# Side-chain preferences of a minibinder against DNA-binding protein HU

The target, DNA-binding protein HU: MNKSQLIERVAEKAGMTKAEAGRAVDAVVASVEEALAQGGSVHLVGFGTFSVTERAAREGRNPATGDKIQIESSKSVRFKQGKGLKDRLNG

The starting design, a 71-residue minibinder: SNHPPVEVEVEMPYDPEDPNAAIKILLAAIKAMNKAVEALRKQGADPEVIEAIAELGRLFEERRQRRIANQ

Predicted complex (target, then binder):
């Protein structure tokens, strides 16, 4: 399935034009990016969940010099497959 | 029941003052989709499920390229 096929299926299932469905698909991608950048999560019913786990910035020390150093924060992007998608297609 | 749902994780350094933070978030999402595709193939999952997740990864890459082009 490619982007055009996905858009066509969204248009059919949602009762909208292909142009409207195309904008909806683009908006989903943008919304996932924004939520992940802000440390949130996105649950796409029947597909899966994107979420972010954050590790805070903290102080450490350079073991060679003993100087204080800043350990920068990090994020982990997680995706968990939705049970509905798996059950529908696998079983 | 079947196998447990696929769950994957990609860690990245994050600095909110980094002008490339959005590009790095998208790269992490792309890597997560690629890991999910690999795990699903090993489970013998339905090719349509695998294609849907792979297509979402391509859409994230398209958006990432657009952000790079706008720098």
């Amino acid at each position: 399935m490619n982007k055009s096929q996905l858009i066509e299926r969204v248009a059919e299932k949602a009762g909208m034009t292909k142009a409207e469905a195309g904008r909806a698909v683009d908006a989903v991608v943008a919304s996932v990016e924004e939520a992940l950048a802000q440390g949130g999560s996105v649950h796409l019913v029947g597909f899966g969940t994107f979420s972010v786990t954050e590790r805070a910035a903290r102080e450490g020390r350079n073991p060679a010099t003993g100087d204080k150093i800043q350990i920068e924060s990090s994020k982990s992007v997680r995706f968990k497959q939705g049970k509905g998608l798996k059950d529908r297609l696998n079983g | 029941s079947n196998h447990p749902p696929v769950e994957v994780e990609v860690e990245m350094p994050y600095d909110p003052e980094d002008p490339n933070a959005a590009i790095k978030i998208l790269l992490a999402a792309i890597k997560a989709m690629n890991k999910a595709v690999e795990a699903l193939r090993k489970q013998g999952a339905d090719p349509e499920v695998i294609e849907a997740i792979a297509e979402l990864g391509r859409l994230f890459e398209e958006r990432r390229q657009r952000r790079i082009a706008n720098q």

The site combined an exposed strand with a neighboring helical surface. The binder's first strand and its flanking loops paired, backbone to backbone, with the target's Ser73 to Gln81 stretch. Two binder helices covered a hydrophobic patch that included target Val29, Phe47, Phe50 and Phe79, with target Lys3 and Glu33 at its rim.

Every structure and outcome here was computed, and nothing was measured. Each trial placed one or two mutations in the running best binder and was compared with it.

## The aromatic patch and its rim

In trial 1, Ala22→His + Ile53→Tyr raised the predicted affinity. Ile53 had rested on target Phe47 and Phe79. The tyrosine kept both, reached target Gln81 and Leu85, and hydrogen-bonded to the backbone of target Phe47. His22 hydrogen-bonded to target Glu33, which alanine had only grazed, and lay against target Ala37. Either larger side chain could have supplied the gain, and both were carried forward.

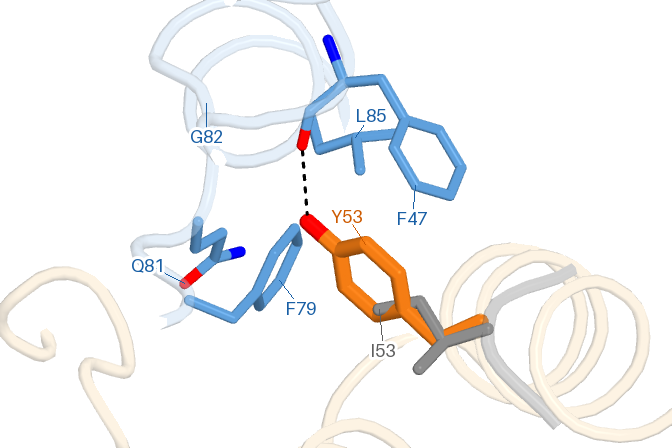
Ile53→Tyr near target Phe47, Phe79, Gln81 and Leu85, with the old side chain gray, the new one orange and target residues blue. Throughout, dashed lines are the polar contacts of just the one model drawn; the text counts only contacts that most of the models share.

Trial 2, Leu56→Glu + Leu59→Met, scored far below the running best. Leu56 had sat on target Phe47 and Phe50, and Leu59 on target Lys3, Val25 and Val29. The model could not place the variant reliably, so there were no new contacts to read. Burying a carboxylate against two aromatic rings seemed the likelier problem.

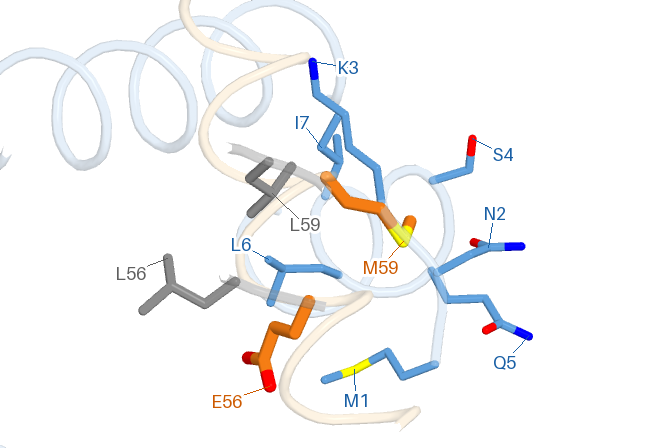
Leu56→Glu + Leu59→Met, laid onto the earlier design's pose, with target Met1 to Ile7.

With Ile25→Thr + Arg63→Asp in trial 3, the modelled interface deteriorated. Arg63 had lain across target Val29 and Ala30 and formed a salt bridge with target Glu33. Aspartate instead put a like charge beside that glutamate, which binder His22 also released. Thr25 exchanged contact with target Ala37 for a hydrogen bond to target Lys75. Repulsion was a plausible cause, though it was not isolated.

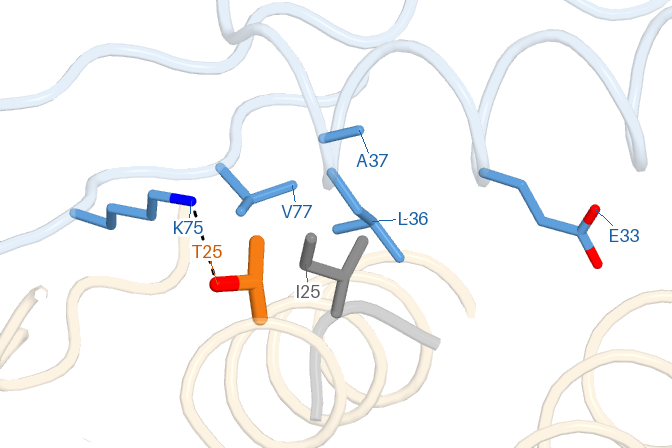
Ile25→Thr beside target Leu36, Ala37 and Lys75.

## Along the paired strands

Glu7→Phe + Ala32→Trp, in trial 4, made the design much less likely to bind, by the model. Phe7 gave up the salt bridge to target Arg78. Where alanine had hardly reached the target, Trp32 pressed against all three phenylalanines of the patch. However, the binder shifted, and its Val6 and Val8 lost their backbone pairing with target Gln81 and Phe79. The bulky indole may have wedged the strands apart.

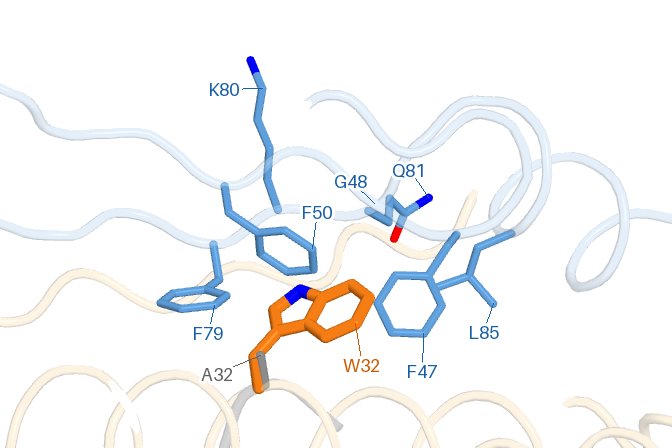
Ala32→Trp among target Phe47, Phe50 and Phe79, with the old binder laid onto the new pose.

Trial 5 combined Val6→Phe + Arg63→Glu, and predicted affinity fell. Phe6 kept the backbone pairing with target Gln81 and added packing against target Phe79, whereas Glu63 held none of the arginine's contacts. As in trial 3, an acid had replaced a partner of target Glu33, which suggested that position 63 was the source of the loss.

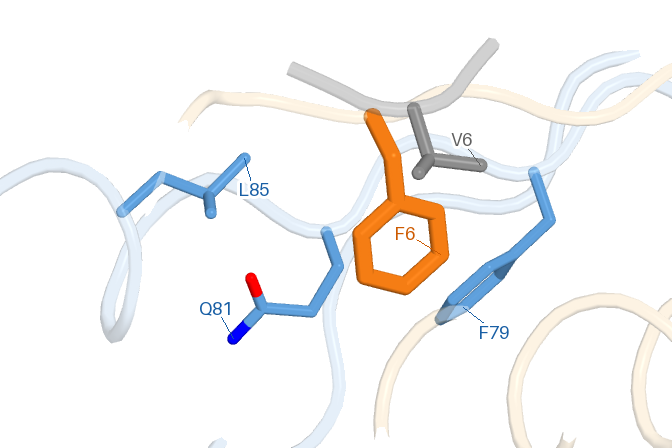
Val6→Phe next to target Phe79, Gln81 and Leu85.

Val10→Leu alone, in trial 6, scored below the running best. Leucine preserved the backbone pairing with target Val77 and added a backbone hydrogen bond to target Ser76, so the contacts did not explain the result. Valine's β-branched shape may simply have suited the strand better.

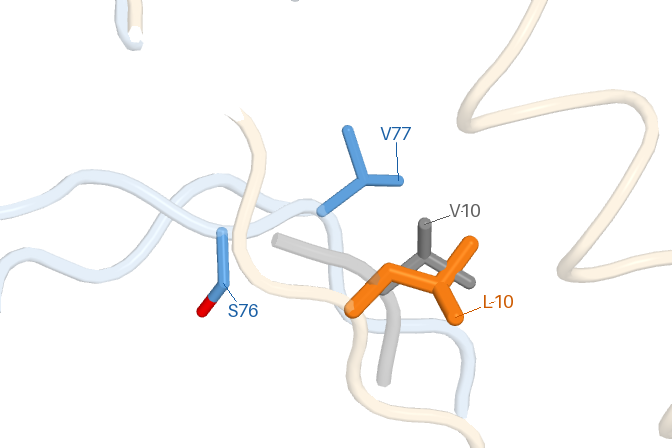
Val10→Leu opposite target Ser76 and Val77.

## The helical face

For Leu26→Tyr + Tyr53→Thr in trial 7, predicted affinity was lower. Thr53 only brushed target Phe47, forfeiting the tyrosine's hydrogen bond and broad packing. Tyr26 touched target Glu33 as leucine had, but binder Arg63 lost its salt bridge there. A poorly filled patch and a disturbed rim could both have contributed.

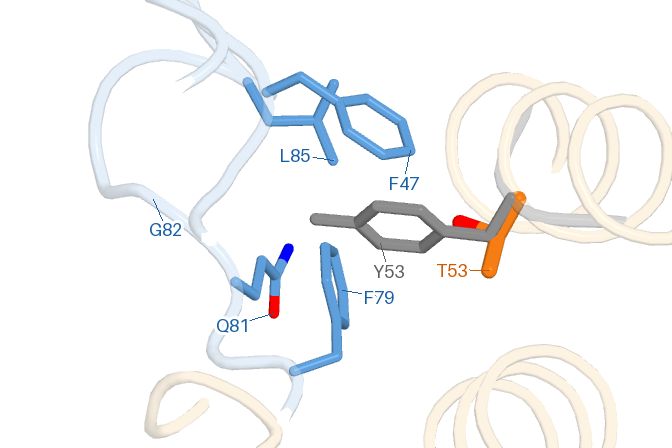
Tyr53→Thr with target Phe47, Phe79, Gln81 and Leu85.

Trial 8 made the single mutation Phe60→Tyr, and the modelled interface deteriorated. The ring still met target Val29, Val32 and Phe50, although contacts elsewhere lapsed, including that of binder Leu59 with target Val25. The added hydroxyl was presumably costly to bury among nonpolar neighbors that offered no hydrogen bond.

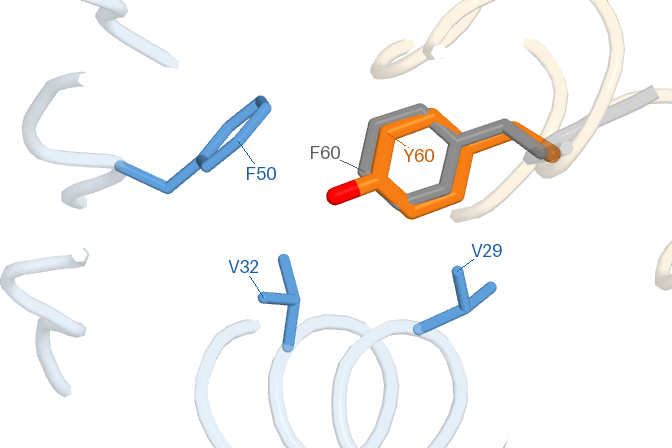
Phe60→Tyr against target Val29, Val32 and Phe50.

In trial 9, Leu26→Gly + Arg67→Lys left the design less likely to bind, by the model. Lysine retained the salt bridge to target Glu33 but not arginine's packing against it. Glycine scarcely reached the same residue, and binder His22 let go of it too. The loss of cover around this glutamate may have mattered, as may glycine's tendency to loosen a helix.

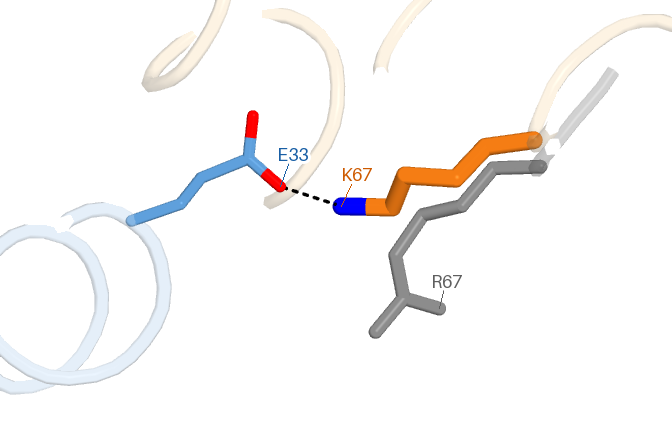
Arg67→Lys facing target Glu33.

## The loops and the edges of the patch

Trial 10, Tyr14→Phe + Glu51→Asp, scored about level with the running best and was not kept. Phe14 leaned on target Lys75 just as tyrosine had, while the shorter Asp51 lost touch with target Met1. Neither the hydroxyl nor that peripheral contact appeared to count for much.

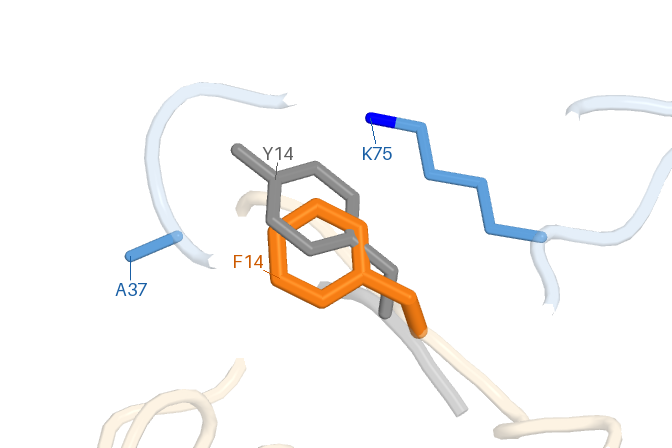
Tyr14→Phe near target Ala37 and Lys75.

After Ala36→Lys + Arg58→Ile in trial 11, predicted affinity fell. Ala36 had been tucked against target Phe79, which lysine merely skimmed, and binder Val6 and Tyr53 lost contacts with target Gln81. Isoleucine could not replace arginine's hydrogen bond to the backbone of target Met1. A charge beside the aromatic patch may have unsettled the strand pairing, but the two effects could not be separated.

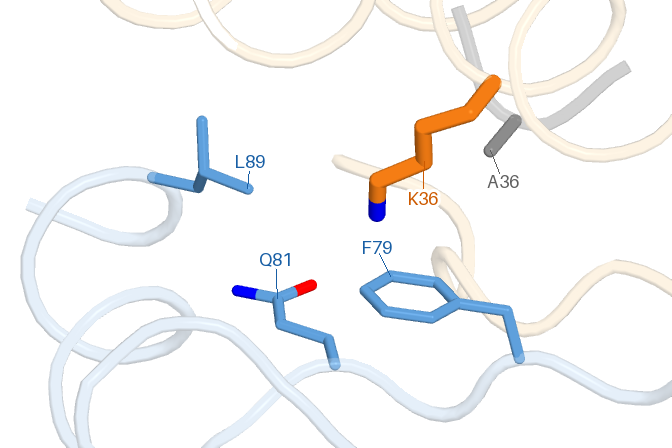
Ala36→Lys beside target Phe79, Gln81 and Leu89.

His3→Asn, in trial 12, left predicted affinity essentially unchanged and was set aside. Both side chains made only glancing contact with target Lys86, so there was probably little to gain or lose. A few distant contacts disappeared without evident cost.

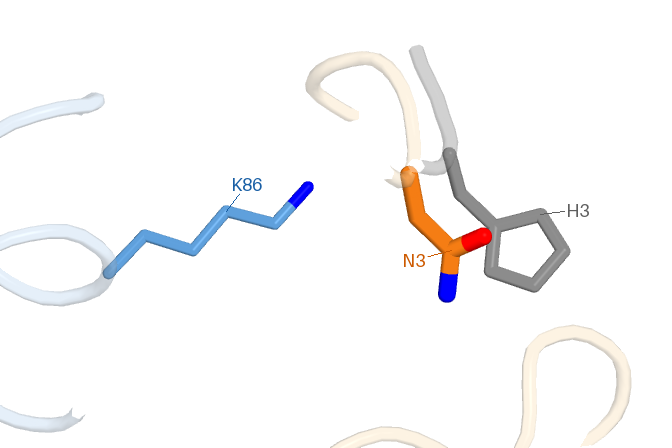
His3→Asn near target Lys86.

In trial 13, Glu55→Met improved the modelled interface. Glutamate had touched target Asn2 and hydrogen-bonded to the backbone of target Lys3. Methionine gave up that bond and settled against target Asn2, Lys3 and Leu6. This gain belonged to a single mutation, and it suggested that a flexible nonpolar chain suited the target's N-terminal corner better than a charged one. Met55 joined the running best.

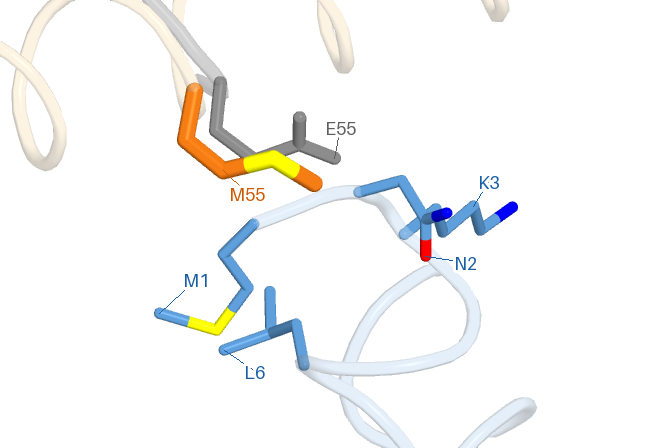
Glu55→Met with target Met1, Asn2, Lys3 and Leu6.

Trial 14 introduced Ala21→Tyr + Ala36→Met, and predicted affinity rose. Ala21 had made no lasting contact, whereas tyrosine spanned the gap to hydrogen-bond with target Lys75 and the backbone of target Ala37. Met36 kept alanine's contact with target Phe79 and extended to target Gln81. Set against the lysine of trial 11, this hinted that position 36 accepted length if it was nonpolar. Both mutations were carried forward, with their separate shares unknown.

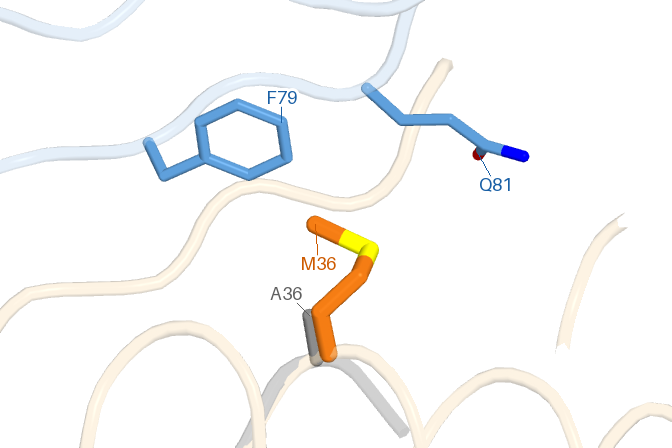
Ala36→Met against target Phe79 and Gln81.

## The acidic rim, the core and the strand-side loop

Leu26→Ser + Arg67→Lys, in trial 15, scored far below the running best. Serine replaced leucine's packing against target Glu33 with a hydrogen bond. Arg67 had by now bridged both target Glu33 and Glu34, and lysine held only the former. Binder Met12 and Tyr14 also lost contacts along the target strand. As in trial 9, a smaller residue 26 came together with Lys67, so neither could be blamed alone.

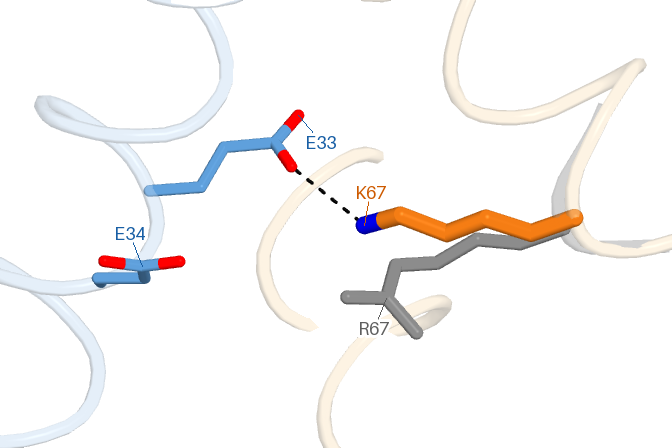
Arg67→Lys facing target Glu33 and Glu34.

With Leu56→Met in trial 16, the design was about as likely to bind as before, by the model, and leucine stayed. Methionine remained on target Phe47 but lost target Phe50. Alongside trial 2, this suggested that nonpolar character mattered more here than exact shape.

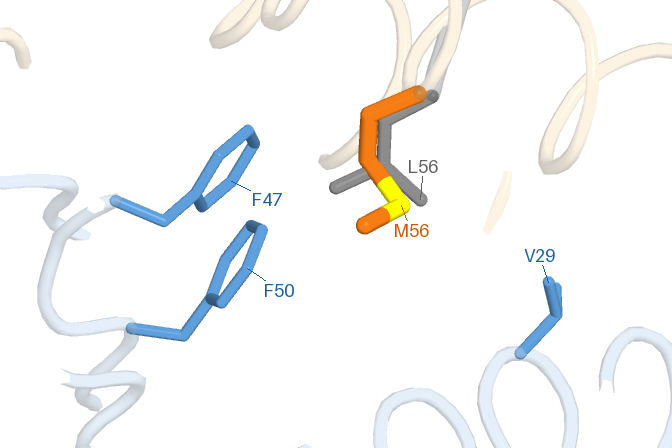
Leu56→Met among target Val29, Phe47 and Phe50.

Trial 17, Tyr14→Glu + Ile30→Val, made no appreciable difference to predicted affinity and was not adopted. Glu14 lost the tyrosine's hydrogen bond to target Glu54, but stayed against target Ser74 and Lys75 and bonded to the serine's backbone. Binder residue 30 had no stable target contact in either form. Taken with trial 10, position 14 looked tolerant.

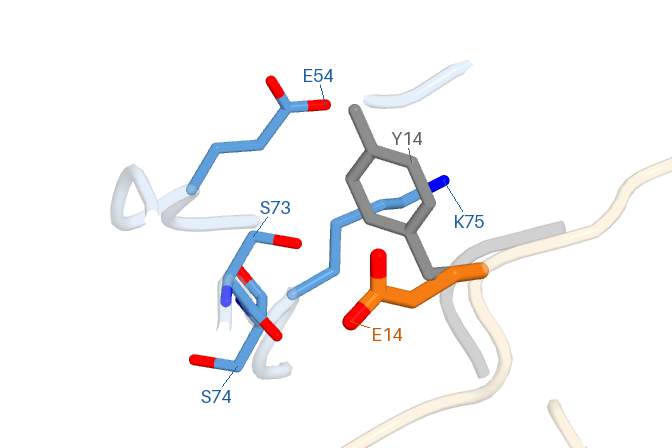
Tyr14→Glu beside target Glu54, Ser73, Ser74 and Lys75.

## The whole interface

The best design overall came from trial 14 and carried Ala21→Tyr + Ala22→His + Ala36→Met + Ile53→Tyr + Glu55→Met. It scored far above the start, and its interface was predicted with confidence.

Its sequence: SNHPPVEVEVEMPYDPEDPNYHIKILLAAIKAMNKMVEALRKQGADPEVIEAYAMLGRLFEERRQRRIANQ

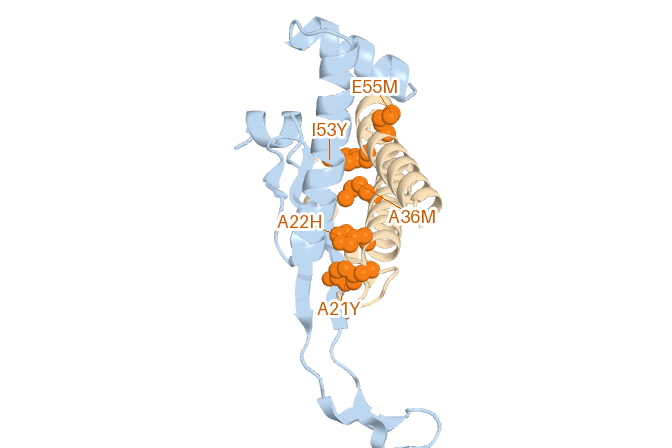
The final complex, with the target pale blue, the binder pale orange and the side chains that differ from the start as orange spheres.

The predictions favored a binder whose residues 6, 8, 10 and 12 stayed paired with the target strand, with valine preferred to leucine at 10. Over the hydrophobic patch they favored phenylalanine at binder position 60 and leucine or methionine at 56, with methionine at 55 against the target's N-terminal corner. The favored pairs of mutations supplied methionine at 36 and rings that could both pack and hydrogen-bond: tyrosines at 21 and 53 and histidine at 22. Around target Glu33, the preferred arrangement kept binder Leu26, Arg63 and Arg67, while binder loop positions 3 and 14 tolerated the changes tried.

The predictions disfavored a hydroxyl on the binder's ring at 60. On the weaker evidence of paired mutations, they also argued against acids at 56 or 63, lysine at 36 or 67, small residues at 26 or 53, and tryptophan at 32, where extra packing came with a loss of strand pairing.